# Fitting a nanobody to a mixed polar and hydrophobic site on archease

A protein surface that mixes charged and hydrophobic groups poses an awkward chemical problem. A binder must cover the nonpolar patches while offering a partner to any charge that it shields from water. The site considered here, on an archaeal archease, was of this kind, with leucine, isoleucine and phenylalanine side chains lying among acids and lysines. The binder was a nanobody of 119 residues. All structures and binding effects described here were computed, and none was measured in an experiment.

Target sequence: MDYIYLDHTADAMFEAYGKTMEEAFSNSAKAMFNILVDIKKVKKEHKIVFSLSASTHEKLLFDFLSELLFYLDTEFLLFSKFEIKITKGLKLECVAFGDKAINYETKGDVKAMTYNEMSISKSKEGIKIRAVVDI

Starting nanobody: EVQLVESGGGLVQPGGSLRLSCAASGRTVSSYHMGWFRQAPGQEREFVALIAARSDATDYSDSAKGRFTISRDNAKNTVYLQMNSLKPEDTGVYFCAARERYLSRNYYWGQGTQVTVSS

Structure prediction before any mutation:
């Protein structure tokens, strides 16, 4: 087993890694969607394009993951691939690829993003994101 | 909280049509993803149709596509299932359901209405 859930939590926590902030954000989104479905099975038949900006990387991450949950709820899409650009001024552009959720057997729900225990760490080895979602 | 009451079931011949209604009280239907499920004797309850909260997006099971239409009338706080070209395998109890998020497993259920398709 590559992970465990703590007895006392109603939430899910993950760590996501990347050599760039964009890669770490992408892997965070994959981690979140893998809570909902086996992401390896989700085809890339549909796409959504959006842009965001924020004052901090943490707020940008929160808004980014929350936006993806919004599209799941309003467009019935599960996403499996993310093309992300983050430019100066913390402006994020995303193309998210996925498929209609009705085509897949799902294994959970994510009610919302949280700021609980959120951290973004930078080192010589790359970016590490820790985040908690309300399930 | 939200209370759901189905109506419009009955006995119909193969090839016929029925329109099911789901009247909601306590809460507004547009606040929920509203759906229809059905259950034949000895079988598990199965998904039929869904209409999204706050949008007009819909999903249908393979067996319902092309024959059934889900719709919502916000003024009457009511959701409908128009069922055309009915077949004996459509026989069962039809339940209206409401949920707050698309993938939520927490449903508010009606008590169901019987649909029987036989000659």
């Amino acid at each position: 087993m590559d992970y465990i859930y703590l007895d006392h939590t109603a939430d899910a926590m993950f760590e996501a890694y990347g050599k760039t902030m964009e890669e770490a954000f992408s892997n965070s989104a994959k981690a979140m969607f893998n809570i909902l479905v086996d992401i390896k099975k989700v085809k890339k038949e549909h796409k959504i394009v959006f842009s965001l900006s924020a004052s901090t990387h943490e707020k940008l991450l929160f808004d980014f993951l929350s936006e993806l949950l919004f599209y799941l709820d309003t467009e019935f899409l599960l996403f499996s691939k993310f093309e992300i650009k983050i430019t100066k001024g913390l402006k994020l552009e995303c193309v998210a690829f996925g498929d209609k959720a009705i085509n897949y057997e799902t294994k959970g729900d994510v009610k919302a993003m949280t700021y609980n225990e959120m951290s973004i760490s930078k080192s010589k080895e790359g970016i590490k994101i820790r985040a908690v979602v309300d399930i | 909280e939200v209370q759901l009451v189905e109506s419009g079931g009955g006995l119909v011949q193969p090839g016929g049509s029925l329109r099911l209604s789901c009247a909601a009280s306590g809460r507004t239907v547009s606040s929920y993803h509203m759906g229809w499920f059905r259950q034949a004797p000895g079988q598990e309850r199965e998904f039929v149709a869904l209409i999204a909260a706050r949008s007009d997006a819909t999903d249908y099971s393979d067996s319902a596509k092309g024959r059934f239409t889900i719709s919502r009338d916000n003024a009457k706080n009511t959701v409908y299932l128009q069922m055309n070209s009915l077949k004996p395998e459509d026989t069962g109890v039809y339940f209206c359901a409401a949920r707050e998020r698309y993938l939520s497993r927490n449903y508010y259920w009606g008590q169901g209405t019987q649909v029987t398709v036989s000659s």

Residues are numbered sequentially along each chain, without an antibody numbering scheme.

In the starting model, the binder's Leu50, Ala52, Ala57, Asp59 and Tyr102 gathered around Phe76, in a target loop. The target's helical Asp73 formed hydrogen bonds with the binder's His33 and the Tyr102 backbone, and a salt bridge with Arg54. Further salt bridges joined the binder's Asp59 to the target's Lys100, and the binder's Arg101 to the target's Asp109. Each mutant was made from the running best, initially this design, and compared with it.

## 1. Leu103Lys and Ser104Glu

Together, Leu103Lys and Ser104Glu in CDR3 were expected to weaken the complex. Leu103 had rested against the target's Leu36, Leu72 and Thr106, while Ser104 only grazed its Asp109. The mutant could not be placed reliably on the target. A charge on a largely nonpolar patch and an acid beside an acid were both plausible liabilities, but their effects could not be separated. The starting design remained the running best.

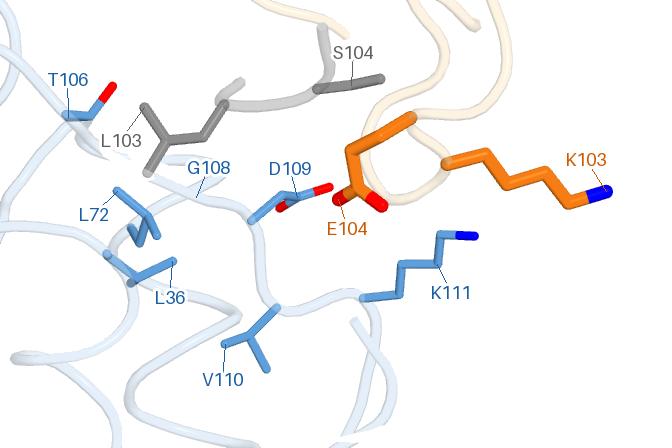
Leu103Lys and Ser104Glu are laid onto the earlier design's pose near the target's Leu36, Leu72, Thr106 and Asp109, with old side chains gray, new ones orange and target residues blue. Here and below, any dashes link polar atoms that lie close in one sampled model; the discussion ignores those that don't recur across predictions.

## 2. Ser55Gly

Given Ser55Gly in CDR2, the binder was predicted to bind far better. The serine had only brushed the target's Thr74, and the glycine made no lasting contact. Elsewhere, the binder's Ala57 gained contact with the target's Glu75, and its Tyr102 with Leu72, although the Asp59 salt bridge to Lys100 was lost. Glycine allows backbone angles that other residues disfavor, so the loop may have settled more comfortably. This mutant became the running best.

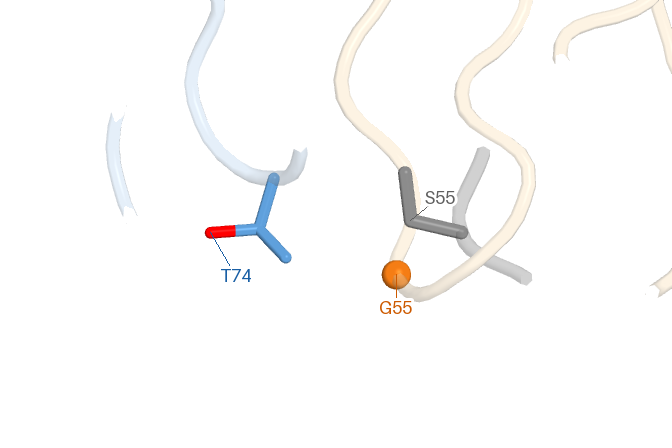
Ser55Gly is shown beside the target's Thr74.

## 3. Ala57Trp

When Ala57Trp was introduced, the model forecast much looser binding. The small CDR2 alanine had fitted against the target's Glu75 and Phe76, whereas the tryptophan mutant had no dependable docking position. A space that suited a methyl group probably could not hold an indole ring. The change was discarded.

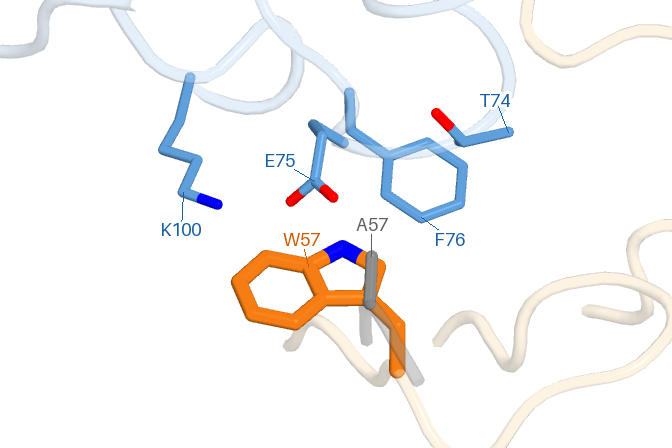
Ala57Trp is shown with the target's Thr74, Glu75, Phe76 and Lys100.

## 4. Arg101Phe

Arg101Phe in CDR3 was expected to weaken the complex greatly. The arginine had paired with the target's Asp109 and lain along its Lys111, despite their like charges. Phenylalanine removed that possible repulsion but could not form the salt bridge, and no trustworthy arrangement of the complex emerged. The ion pair seemed the more important consideration, and arginine stayed.

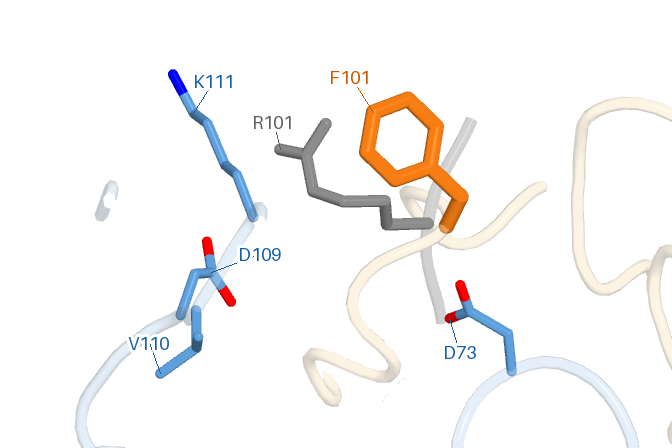
Arg101Phe is shown with the target's Asp73, Asp109, Val110 and Lys111.

## 5. Leu103Pro

With Leu103Pro, the binder was predicted to hold the target far less well. In the running best, the leucine touched the target's Leu36, Thr106 and Asp109, but the mutant's placement was uncertain. Proline is also nonpolar, yet it has a shorter reach and restricts the backbone, either of which could have disturbed the fit of CDR3. The change was not kept.

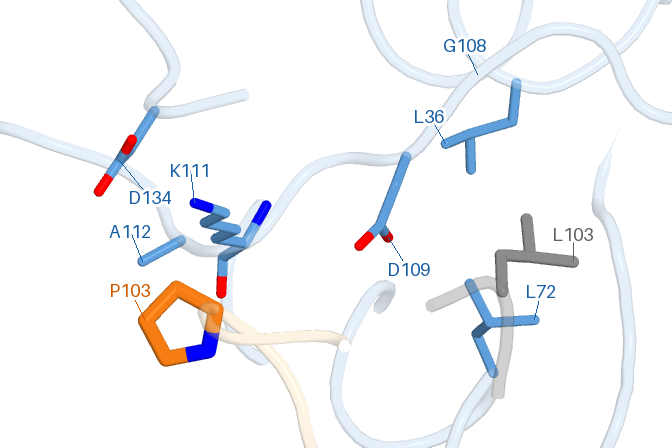
Leu103Pro is laid onto the earlier design's pose near the target's Leu36, Leu72 and Asp109.

## 6. Val29Phe and Asp56Ser

Introducing Val29Phe in CDR1 and Asp56Ser in CDR2 gave tighter predicted binding. Neither residue at position 29 engaged the target consistently. Asp56 had not done so either, but Ser56 formed a hydrogen bond to the backbone of the target's Thr74. The binder's His33 gained a hydrogen bond to the Asp73 backbone, and its Asp59 recovered the salt bridge to Lys100. Meanwhile, Arg101 was no longer close to the charge of the target's Lys111, and Leu103 lost contact with Asp109.

A neutral hydroxyl plausibly suited this acidic stretch of the target better than a carboxylate, though neither change was tested alone. Both entered the running best.

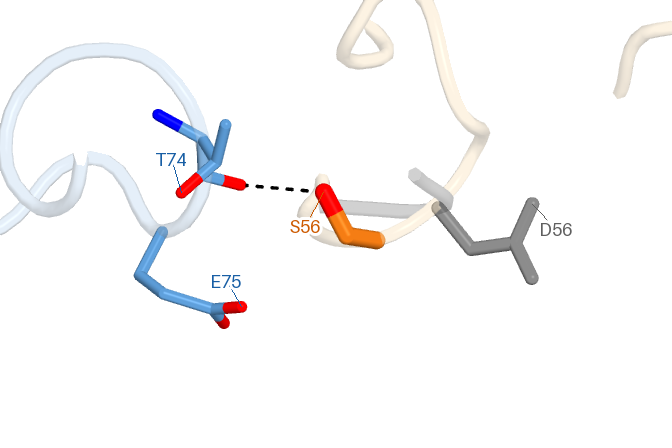
Asp56Ser is shown beside the target's Thr74 and Glu75.

## 7. His33Asn and Ser56Gly

The combination of His33Asn in CDR1 and Ser56Gly in CDR2 was expected to weaken the complex severely. Asn33 kept the hydrogen bond to the target's Asp73 backbone and the contact with Phe76, but lost histidine's hydrogen bond and close fit to the Asp73 side chain. Gly56 lost the bond to Thr74. A new contact between the binder's Arg101 and Asp73 apparently did not compensate. Either change might have been responsible, and both were dropped.

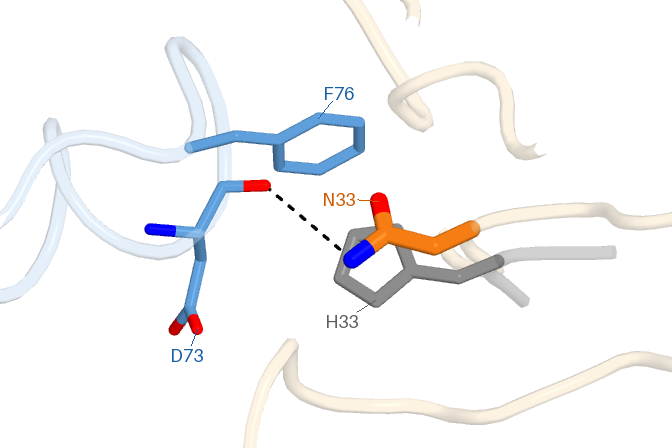
His33Asn is shown with the target's Asp73 and Phe76.

## 8. Leu103Asp

A binder carrying Leu103Asp was predicted to bind far worse. The leucine's contacts with the target's Leu36 and Thr106 gave way to a complex that could not be modelled with confidence. Aspartate branches much as leucine does, but its charge is costly to remove from water, and the target's Asp109 lay nearby. Similar shape was apparently insufficient, and leucine was retained.

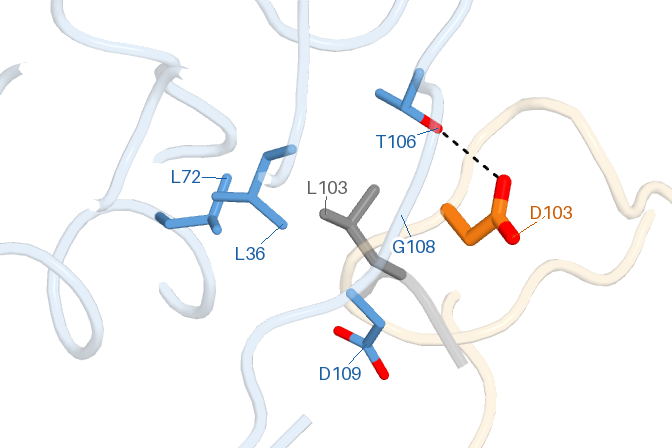
Leu103Asp is shown with the target's Leu36, Leu72, Thr106 and Asp109.

## 9. Leu103Trp

On introducing Leu103Trp, the computed result was much looser binding. Tryptophan offered more nonpolar surface to the target's Leu36 and Thr106 than leucine had, yet the mutant found no convincing position. Taken with the earlier changes here, this suggested that the patch needed a moderately sized, flexible hydrophobic residue. The running best was unchanged.

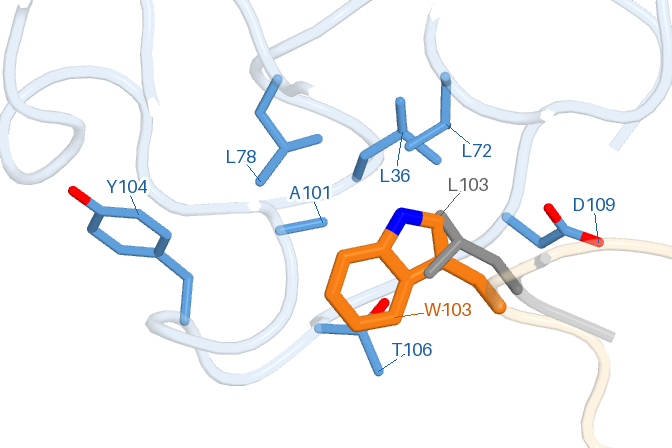
Leu103Trp is shown among target residues including Leu36, Leu72, Leu78, Tyr104 and Thr106.

## 10. Arg101Ser

Arg101Ser was expected to weaken the complex sharply. Serine had neither the charge to pair with the target's Asp109 nor the length to lie along Lys111, and the binding geometry became unreliable. A small polar residue thus did no more to replace arginine than an aromatic one had, pointing to a need for reach combined with positive charge. Arginine was kept.

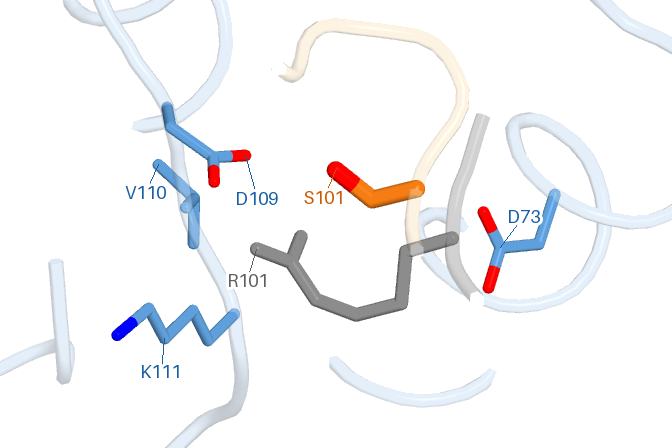
Arg101Ser is shown with the target's Asp73, Asp109, Val110 and Lys111.

## 11. Ser104Phe

Given Ser104Phe, the binder was judged likely to bind far worse. Where serine had just reached the target's Asp109, phenylalanine pressed against both Asp109 and Lys111, and the binder's Leu103 gained contact with Leu72. The added contacts did not themselves explain the decline. The ring may have screened charged groups from water without offering them a polar partner. The change was set aside.

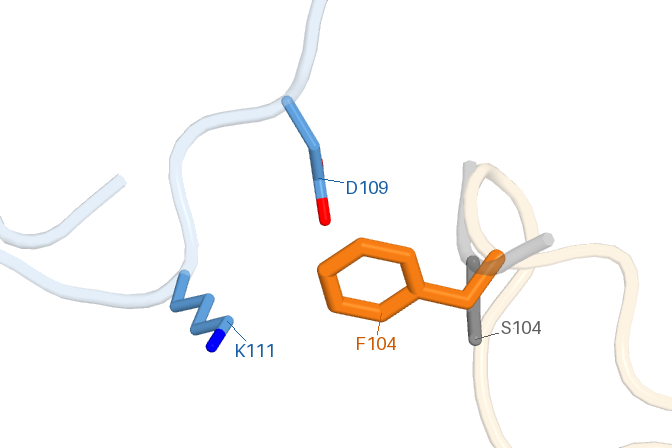
Ser104Phe is shown beside the target's Asp109 and Lys111.

## 12. Arg99Thr

Introducing Arg99Thr in CDR3 led to a prediction of tighter binding. Neither side chain had a persistent contact with the target, but neighboring contacts shifted. The binder's Tyr102 came to rest against the target's Asp73 and gave up a hydrogen bond to the backbone of its Ile102. The binder's Leu103 exchanged contact with Thr106 for contact with Leu72. The benefit was presumably indirect, perhaps arising from the way CDR3 was supported. This mutant became the running best.

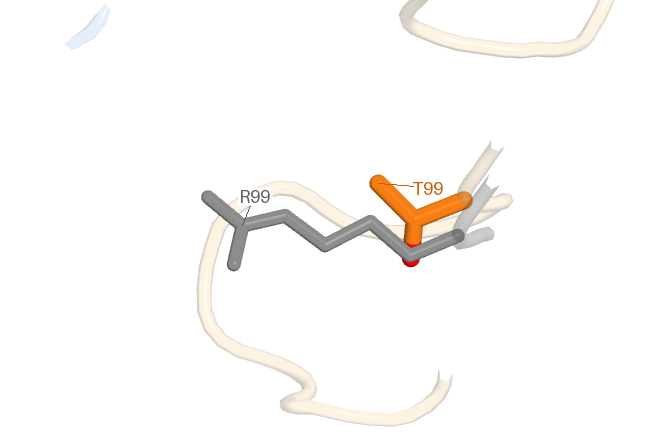
Arg99Thr is shown with no target residue near enough to be drawn.

## 13. Asn106Asp

Asn106Asp in CDR3 was expected to leave the strength of the complex about the same. Neither the amide nor the similarly sized acid made regular contact with the target, so the new charge probably remained in water. The running best kept its asparagine.

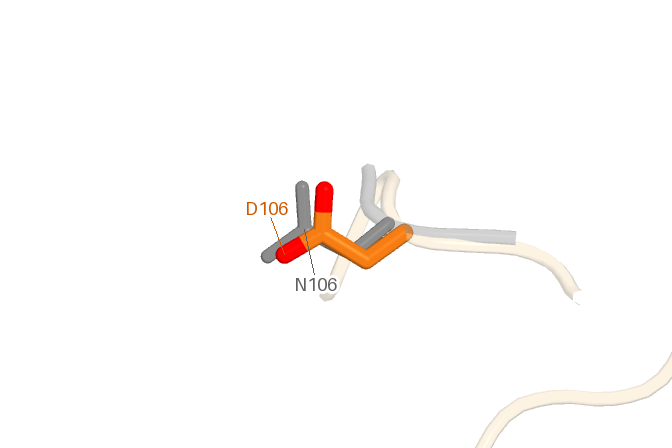
Asn106Asp is shown with no target residue within drawing range.

## 14. Leu50Ser and Ser104Thr

With Leu50Ser in CDR2 and Ser104Thr in CDR3, the binder was predicted to bind far less well. Leu50 had lain against the target's Phe76, and Ser104 at the edge of Asp109. The mutant's position on the target was unresolved. Removing nonpolar cover from Phe76 was a plausible cause, although the added methyl group at 104 could also have mattered. Neither change was carried forward.

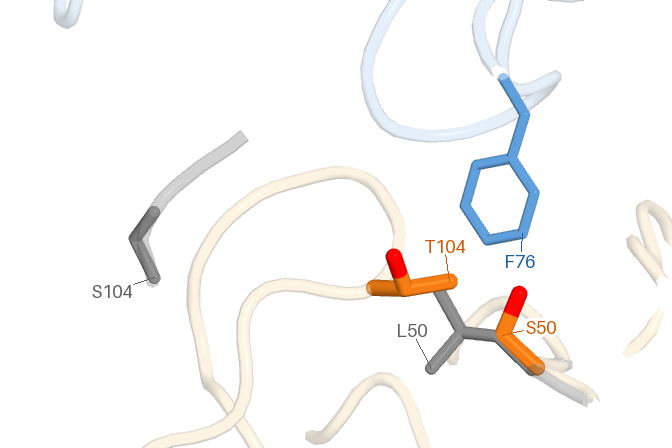
Leu50Ser and Ser104Thr are laid onto the earlier design's pose, with the target's Phe76 drawn.

## 15. Ala57Ile

When Ala57Ile was introduced, much looser binding was predicted. Alanine had sat against the target's Glu75 and Phe76, but the isoleucine mutant could not be docked with any certainty. Since both a branched aliphatic residue and tryptophan fared badly, limited room was the simplest inference. Alanine stayed.

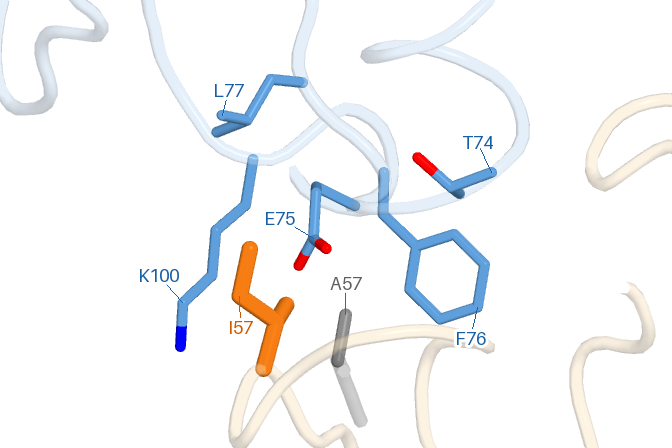
Ala57Ile is shown with the target's Thr74, Glu75, Phe76, Leu77 and Lys100.

## 16. Leu50Met and Tyr102Ile

Leu50Met and Tyr102Ile together were expected to weaken the complex greatly. Methionine preserved the contact with the target's Phe76. Isoleucine touched Leu72 and Phe76, but lost tyrosine's contacts with Asp73 and Ala101 and its backbone hydrogen bond to Asp73. The binder's Ser56 lost its bond to Thr74, as did the Thr58 backbone to Lys100, while Asp59 gained packing against Lys100 and Leu103 against Thr106. The interface seemed to have shifted, although neither change could be blamed alone. Both were discarded.

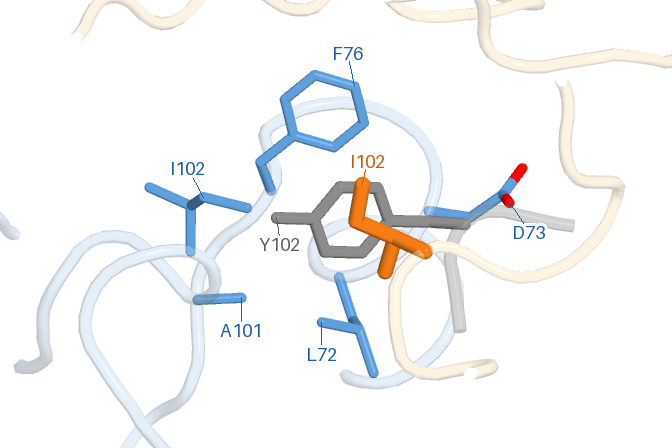
Tyr102Ile is shown with the target's Leu72, Asp73, Phe76, Ala101 and Ile102.

## 17. Tyr102Arg

Given Tyr102Arg, the binder was predicted to bind far worse. Arginine might in principle have paired with the target's Asp73, but no credible binding arrangement was found. Tyrosine had spanned Asp73, Phe76 and Ala101 while bonding to Asp73 through its backbone. A broad ring probably filled this space in a way that neither arginine nor isoleucine reproduced. Tyrosine was retained.

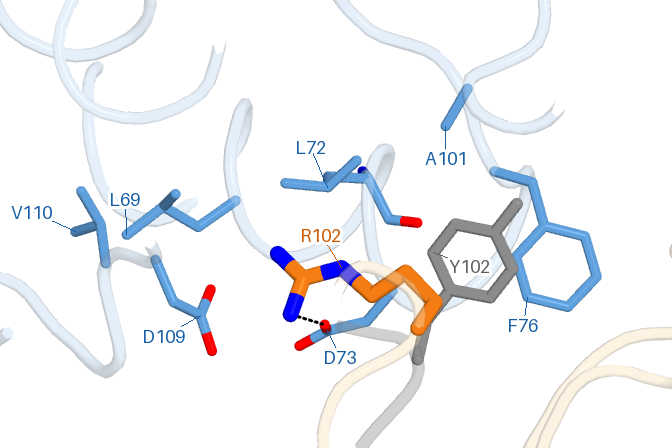
Tyr102Arg is shown among target residues including Leu72, Asp73, Phe76, Ala101 and Asp109.

## 18. Leu50Gln

Introducing Leu50Gln gave much looser binding in the model. Glutamine still touched the target's Phe76, but the binder's Asp59 no longer did, and the hydrogen bonds from Ser56 to Thr74 and Thr58 to Lys100 disappeared. The binder's Ala52 gained contact with Thr74, and its Leu103 with Thr106. The same hydrogen bonds had vanished in the methionine mutant, suggesting that leucine's branched, nonpolar shape helped to position CDR2. The change was not adopted.

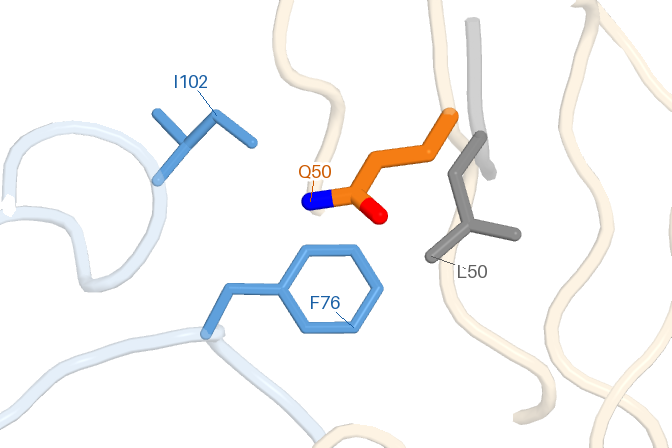
Leu50Gln is shown with the target's Phe76 and Ile102.

## The final design

The best design overall was mutant 12, which carried Val29Phe, Ser55Gly, Asp56Ser and Arg99Thr. It was predicted to bind far better than the starting nanobody, and its interface was modelled with confidence.

Final nanobody: EVQLVESGGGLVQPGGSLRLSCAASGRTFSSYHMGWFRQAPGQEREFVALIAARGSATDYSDSAKGRFTISRDNAKNTVYLQMNSLKPEDTGVYFCAATERYLSRNYYWGQGTQVTVSS

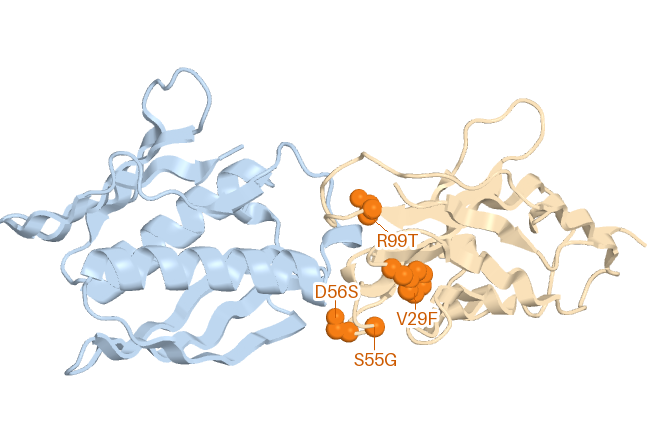
The whole final complex is shown with the target pale blue, the binder pale orange and the side chains that differ from the start as orange spheres.

## What the predictions favored at this site

The predictions favored a snug enclosure of the target's Phe76, with binder residues of particular shapes: a branched leucine at 50, a small alanine at 57 and an aromatic tyrosine at 102. The binder's Ala52 and Asp59 added to this cover, while Phe47 and Asp59 met the target's Ile102. A moderately sized hydrophobic residue, leucine, was preferred at binder position 103, which faced the target's Leu72 in the final model.

Around this core, the favored design supplied polar partners. The binder's His33 and Tyr102 backbone bonded to the target's Asp73, and its Ser56 to the Thr74 backbone, although the individual worth of His33 and Ser56 was not isolated. Its Thr58 backbone and acidic Asp59 engaged the target's Lys100. A long, positive Arg101 paired with the target's Asp109, bonded to the Val110 backbone and lay along Lys111.

The predictions argued against bulk at binder positions 57 and 104, against charge, proline or a large ring at 103, and against replacing Leu50, Arg101 or Tyr102 with the residues tried. The computed gains came instead from positions that had made little or no contact, notably with glycine at 55 and threonine at 99, while the side chains at the center of the interface were preserved.